Researcher: The target is a type II toxin-antitoxin system PemK/MazF family toxin.

Target sequence: MFSDKRRGDIWWMVDTHRKPADTCLIRGDRPVIVVSSDSANQTGNTVTVVPMTSSPARLARGDGYCDNVLLLGYGEPSMALPRQVHGADRADLQQYLGHLTDADMRRLDAALQSALGL

Starting minibinder sequence: GDEFEEFLEAAKKDDDDDEPEPFDNEQELIIAYFSWLIVKEADEIRKYLKEINKGNNLFSDDEIDEKVNEIYRIMKNRFKALQEKLEELEN

Modeller: Every structure here is predicted, and every effect on binding is computed from those structures rather than measured.

Researcher: What does E66D, in the binder's third helix, do?

Modeller: Predicted affinity rises. The shorter side chain keeps its negative charge but moves its salt bridge from target R106 to R107. Binder D65 also pairs with that arginine, and binder R73 with target D63, so the benefit may come from better charge pairing along the helix. This candidate becomes the parent, the design on which changes are made until another beats it.

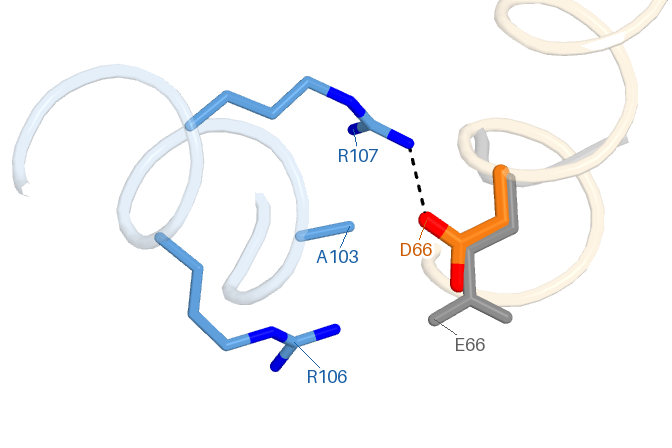
E66D beside target A103, R106 and R107, with the old side chain gray, the new one orange and target residues blue. Each close-up shows one of several predicted models, with close polar atoms joined by dashes; the discussion ignores those that don't recur across predictions.

Researcher: And D65P, right next door?

Modeller: Predicted affinity is about the same, so the parent stays. Binder D65 hydrogen bonds to target T101 and pairs with R107, but sits near the target's negative D104. Proline instead rests against target G73, Y74 and T101, and the binder shifts position. New packing and less repulsion may offset the lost polar bonds.

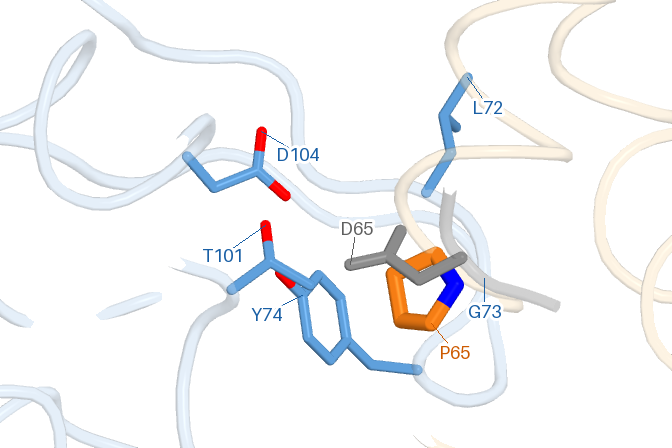
D65P near target G73, Y74, T101 and D104, with the old binder laid onto the new pose.

Researcher: Further along that helix, what about Y72I?

Modeller: Predicted affinity falls sharply. The tyrosine lies against target D63 and L70 and hydrogen bonds to the D63 backbone. Isoleucine loses all of this and only grazes target L72. It seems too short to span the gap, and its side chain cannot hydrogen bond.

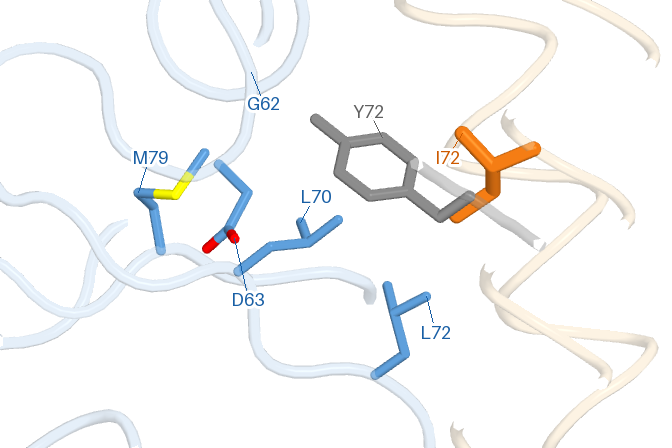
Y72I with target G62, D63, L70, L72 and M79.

Researcher: How does Y72H fare at the same position?

Modeller: It also brings a large fall in predicted affinity. Histidine is aromatic and can hydrogen bond, yet it misses the backbone of target D63 and hardly reaches L70. Both replacements suggest that this site needs the length of tyrosine, with a hydroxyl at its tip. Binder Y72 stays.

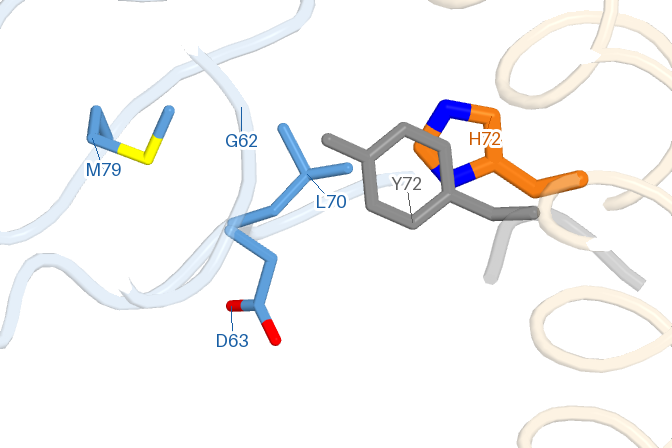
Y72H with target G62, D63, L70 and M79.

Researcher: What happens with D14E, in the acidic loop after the binder's first helix?

Modeller: Predicted affinity falls steeply. Aspartate hydrogen bonds to target S55 and fits against S55 and P56, whereas glutamate finds no stable partner. The binder's third helix also loses contacts with target R107. Since the charge is unchanged, the extra length probably spoils a close fit, and the parent keeps D14.

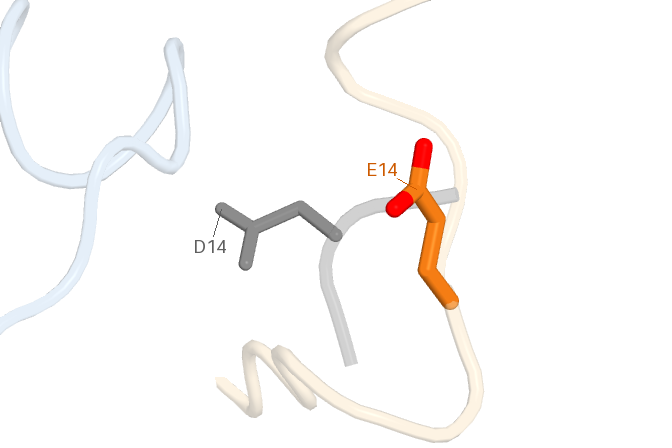
D14E, with the old binder laid onto the new pose and no target residue near enough to draw.

Researcher: And A11L, in the first helix?

Modeller: This raises predicted affinity. Alanine only brushes target P56, while leucine settles against both P56 and A57, plausibly burying more nonpolar surface. Nearby, binder D14 gains a hydrogen bond to the backbone of target A57. The candidate comes out ahead despite losing the third helix's salt bridges to target R107 and D63, and A11L joins E66D in the parent.

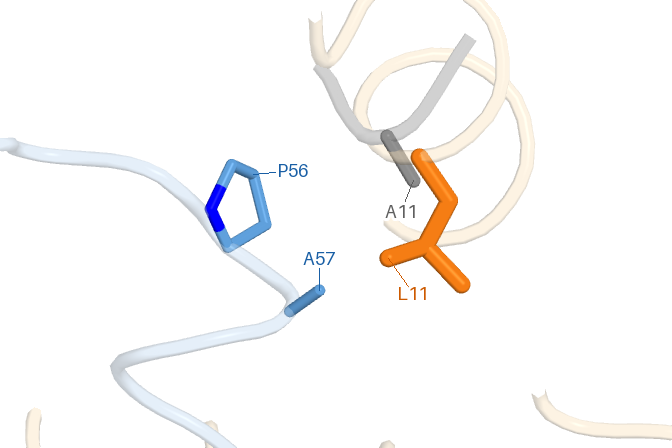
A11L beside target P56 and A57.

Researcher: What comes of L11R+D16P+N69L+Y72L?

Modeller: Predicted affinity falls a long way, and the binder can no longer be placed reliably on the target. In the parent, D16 forms a salt bridge with target R30 and a hydrogen bond to T53. Binder L11 covers target P56 and A57, binder N69 meets target R107, and binder Y72 holds target D63. Losing the tyrosine is a likely contributor, given the earlier candidates, but the effects cannot be separated.

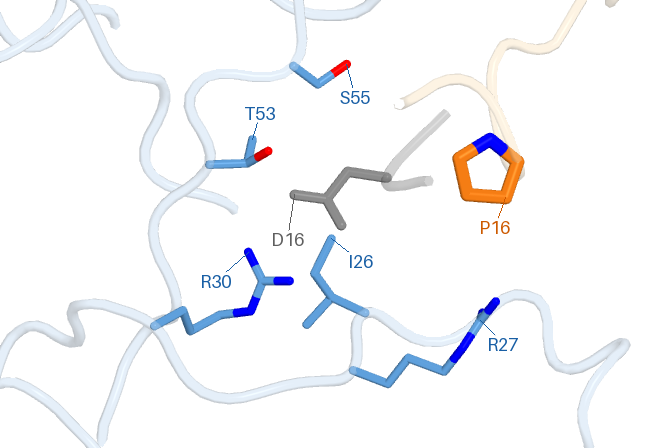
D16P near target I26, R30 and T53, with the variant laid onto the parent's pose.

Researcher: How about E19P+S35G+W36Y+N57G?

Modeller: Predicted affinity holds about level, and the parent is retained. Proline removes the binder loop's salt bridge to target R58. In the second helix, glycine loosens the contact with target A60, while tyrosine covers target P56, L59 and A60 as tryptophan does. Binder position 57 has no lasting contact either way. The smaller aromatic ring appears adequate for this patch.

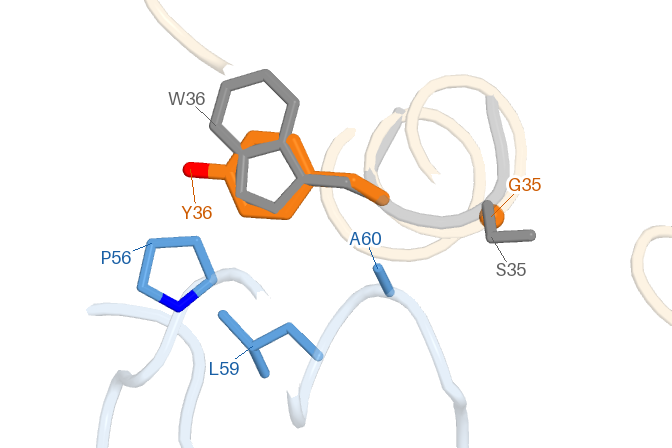
W36Y and S35G with target P56, L59 and A60.

Researcher: What does D43T do in the second helix?

Modeller: It lowers predicted affinity. Aspartate lies against target L72 and P77, and threonine keeps only P77. Its branching close to the backbone may give it the wrong shape to meet both, so the aspartate stays.

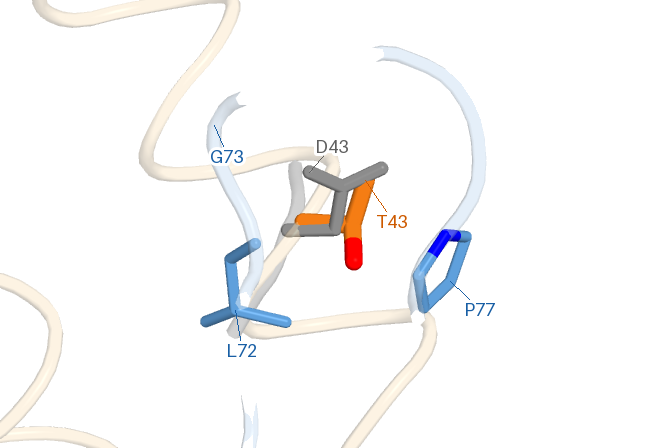
D43T with target L72, G73 and P77.

Researcher: And F7L+L11V+F23Y+K76P?

Modeller: There is a large fall in predicted affinity, with no dependable model of the complex. The parent's F7 and L11 both meet target P56, and its F23 lies on target A57 and R61. Binder K76 only skims the target, but proline there could disrupt the third helix. That, smaller side chains around target P56, or the added hydroxyl could each contribute.

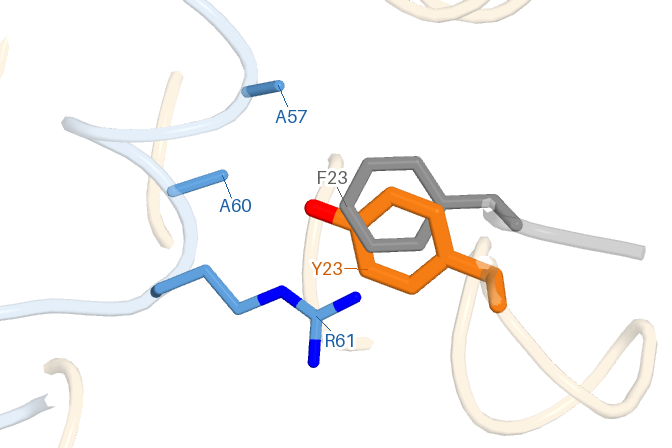
F23Y with target A57, A60 and R61.

Researcher: What about F7Y+D18Y+F23L+K76H?

Modeller: Predicted affinity falls. The new tyrosines at binder positions 7 and 18 keep the contacts with target P56 and C24 respectively, and binder H76 remains marginal. Leucine, however, loses the hold of binder F23 on target A57 and R61, and binder D14 and D16 lose some contacts too. A loosened loop is a reasonable reading, though no single change is isolated.

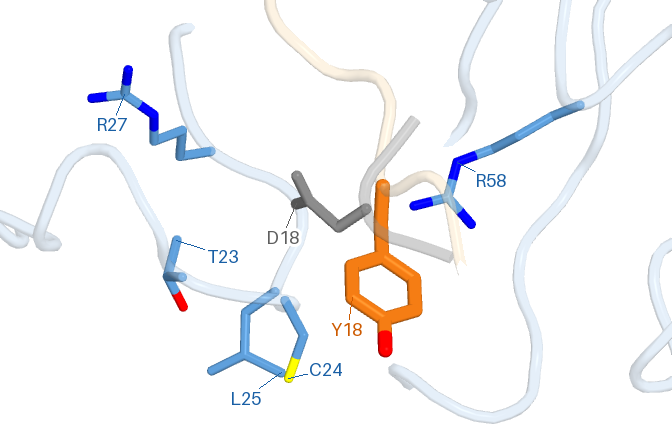
D18Y with target T23, C24, L25, R27 and R58.

Researcher: How does A42L, in the second helix, compare with the parent?

Modeller: Its predicted affinity is lower. Leucine, like alanine, only brushes target L72, so the added bulk buys no firm contact there. Binder V39 loses target L59, while binder F7 gains target A60. These small shifts do not clearly explain the fall.

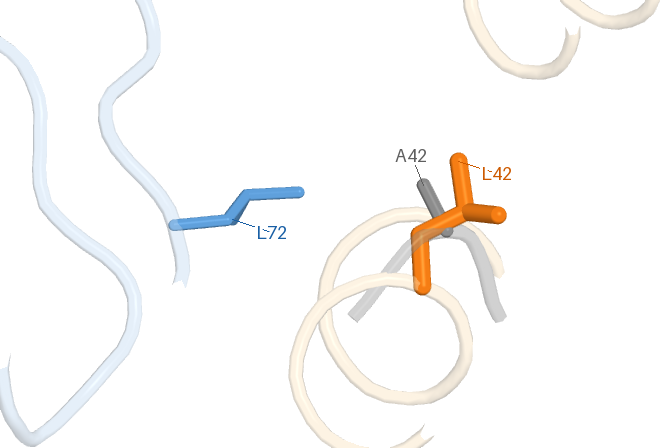
A42L beside target L72.

Researcher: What is the effect of E19P+D43F+D66E+N69H?

Modeller: Predicted affinity hardly moves, so none of these is carried forward. Phenylalanine keeps target L72 and P77 and adds G75 and E76. Histidine adds hydrogen bonds to target R107 and the L70 backbone, and glutamate pairs with target R106. Against that, proline gives up the salt bridge to target R58, and binder D16 loses contacts. Gains on the helices may cancel losses in the loop.

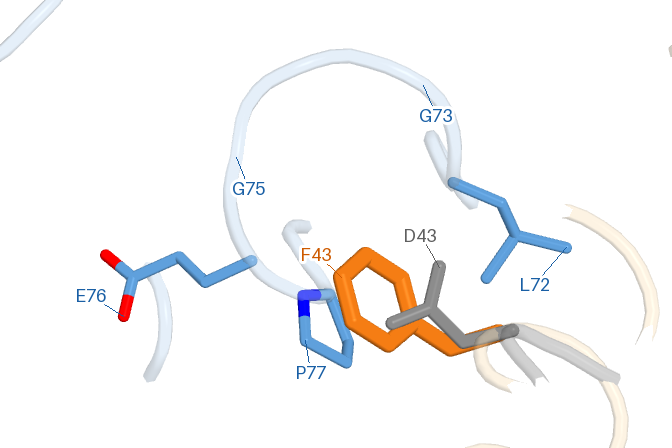
D43F with target L72, G73, G75, E76 and P77.

Researcher: And L11I+S35D+D43P+N69Q?

Modeller: Predicted affinity falls heavily, and no trustworthy binding position emerges. Aspartate puts a charge where binder S35 meets the nonpolar target A60, and proline may distort the second helix where it meets target L72 and P77. The other changes alter the partners of target P56, A57 and R107, so the cause remains uncertain.

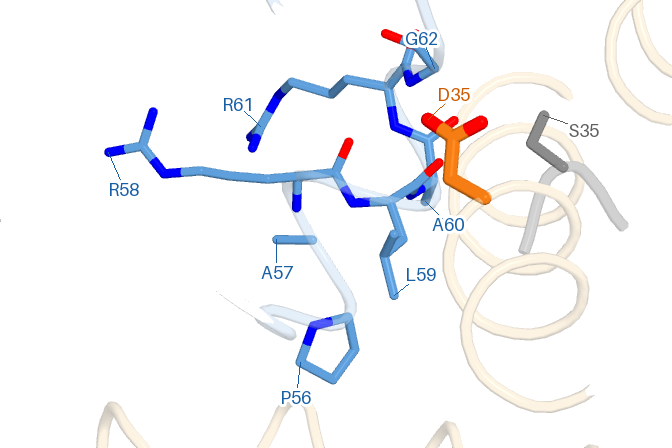
S35D near target L59, A60 and R61, with the variant laid onto the parent's pose.

Researcher: What about D17A+E21D+W36Y+N69H?

Modeller: Predicted affinity rises, and all four changes enter the parent. Histidine keeps the asparagine's contact with target R107 and adds a hydrogen bond to the target's L70 backbone. Tyrosine preserves the packing on target P56, L59 and A60. Binder positions 17 and 21 give up their bonds to target R61, but binder D18 and the backbone of P22 take over that arginine. The new hydrogen bond or the rearranged loop could be responsible, and this candidate cannot tell them apart.

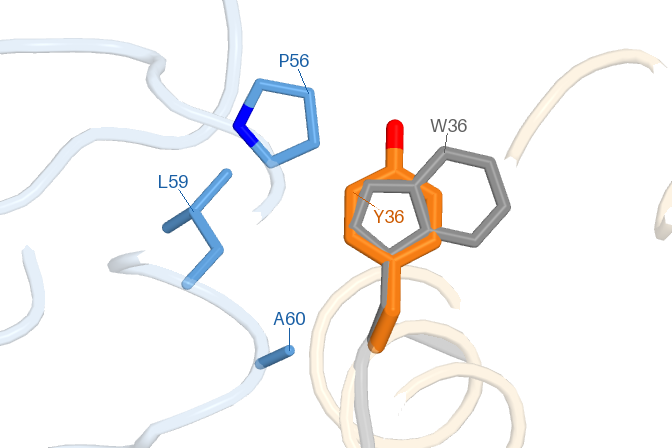
W36Y with target P56, L59 and A60.

Researcher: Back in the first helix, what does A10K do?

Modeller: It leaves predicted affinity essentially unchanged and is not kept. Lysine reaches target P56 more fully than alanine does, while binder Y36 loses contact with target A60. The exchange seems to be roughly even.

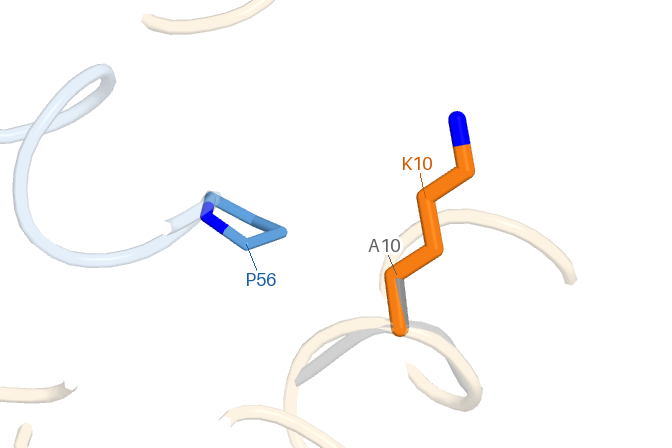
A10K beside target P56.

Researcher: And S35G on its own?

Modeller: Predicted affinity is much the same, so serine stays. Serine sits against target A60, whereas glycine only grazes L59 and A60. Binder F7 picks up contact with that alanine and may compensate. The serine hydroxyl appears dispensable.

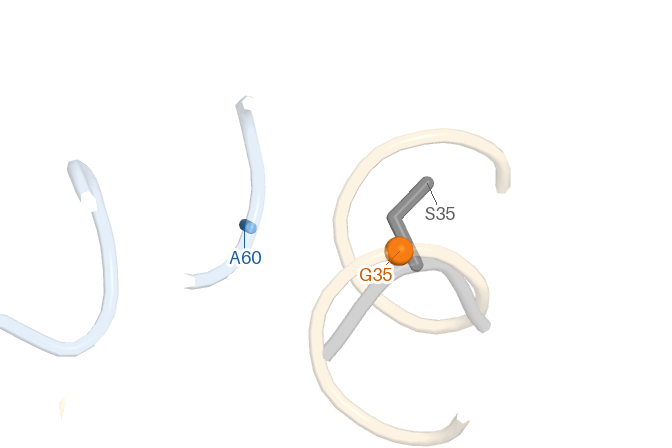
S35G beside target A60.

Researcher: How does S35L+R46S+D65T+E90L fare?

Modeller: Predicted affinity falls. Serine largely loses the packing of binder R46 on target L72 and G73. Binder L35 still meets target A60, binder T65 keeps the hydrogen bond to target T101, and binder position 90 has no stable contact before or after. Hydrogen bonds form to the target backbone at G73 and G75, but salt bridges to target R61 and R106 disappear. The losses apparently outweigh the gains, without singling out a change.

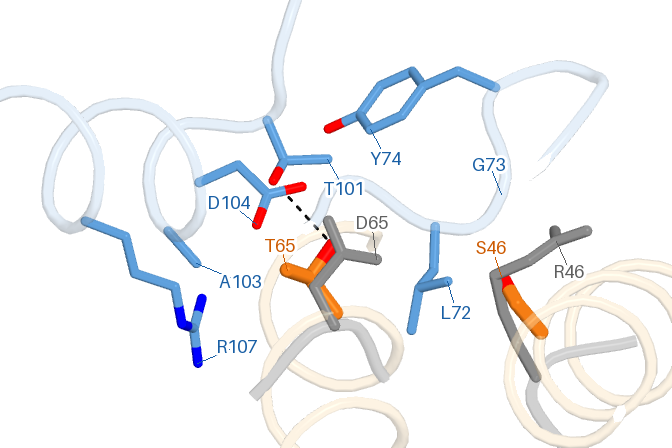
D65T and R46S near target L72, G73, T101, A103 and D104.

Researcher: What happens with Y48E, in the second helix?

Modeller: There is no real change in predicted affinity, and the parent stands. Neither side chain makes a lasting contact with the target, which probably explains the tolerance. Binder F23 loses its contact with target R61 at little apparent cost.

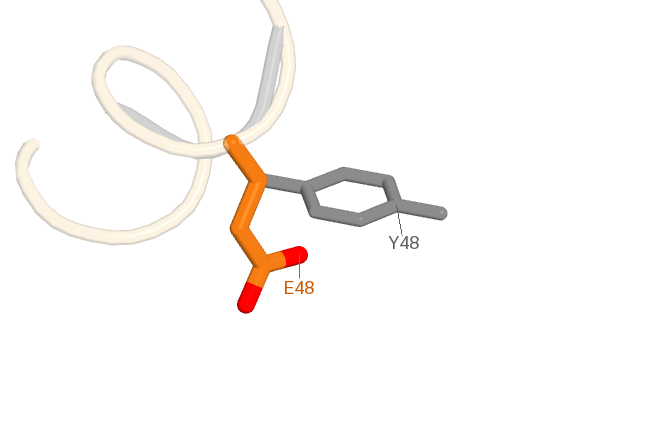
Y48E, with no target residue near enough to draw.

Researcher: Which design is best overall?

Modeller: The one carrying A11L+D17A+E21D+W36Y+E66D+N69H. Its predicted affinity is far above that of the starting design, and its interface is modelled with confidence.

Final sequence: GDEFEEFLEALKKDDDADEPDPFDNEQELIIAYFSYLIVKEADEIRKYLKEINKGNNLFSDDEIDDKVHEIYRIMKNRFKALQEKLEELEN

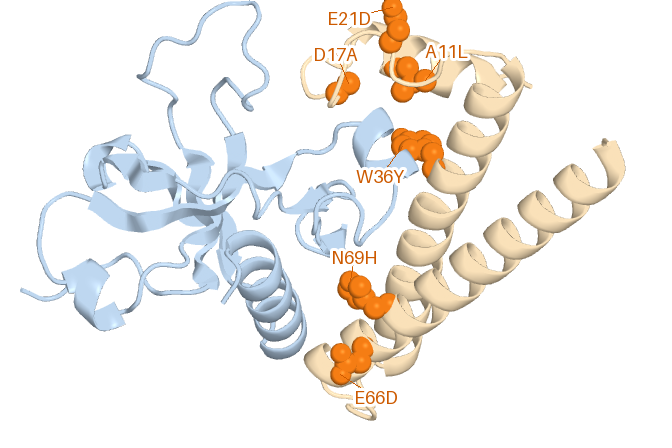
The whole final complex, with the target pale blue, the binder pale orange and side chains that differ from the start as orange spheres.

Researcher: So what does this target want from a binder?

Modeller: The predictions favor nonpolar cover over the target helix from P56 to R61, supplied by binder L11, F23, V39 and an aromatic residue at 36. They also favor precise reach: aspartate at binder position 14 for target S55, and tyrosine at binder position 72 for target D63 and L70. Single replacements at these two positions are especially costly.

Around that core, the best model matches charges. Binder D16 pairs with target R30, binder D18 and E19 with target R61, and binder D66 with target R106 and R107, while binder R73 and K76 answer target D63. Binder H69 bonds to the target's L70 backbone, and binder D43 and R46 lie against target L72. Most of these contacts are not tested individually.

The predictions argue against lengthening binder D14, shortening Y72, or placing leucine at 42 or threonine at 43. Less certainly, because the changes come in groups, they favor keeping binder F23 and R46, and avoiding a charge at 35 or proline at 16, 43 and 76.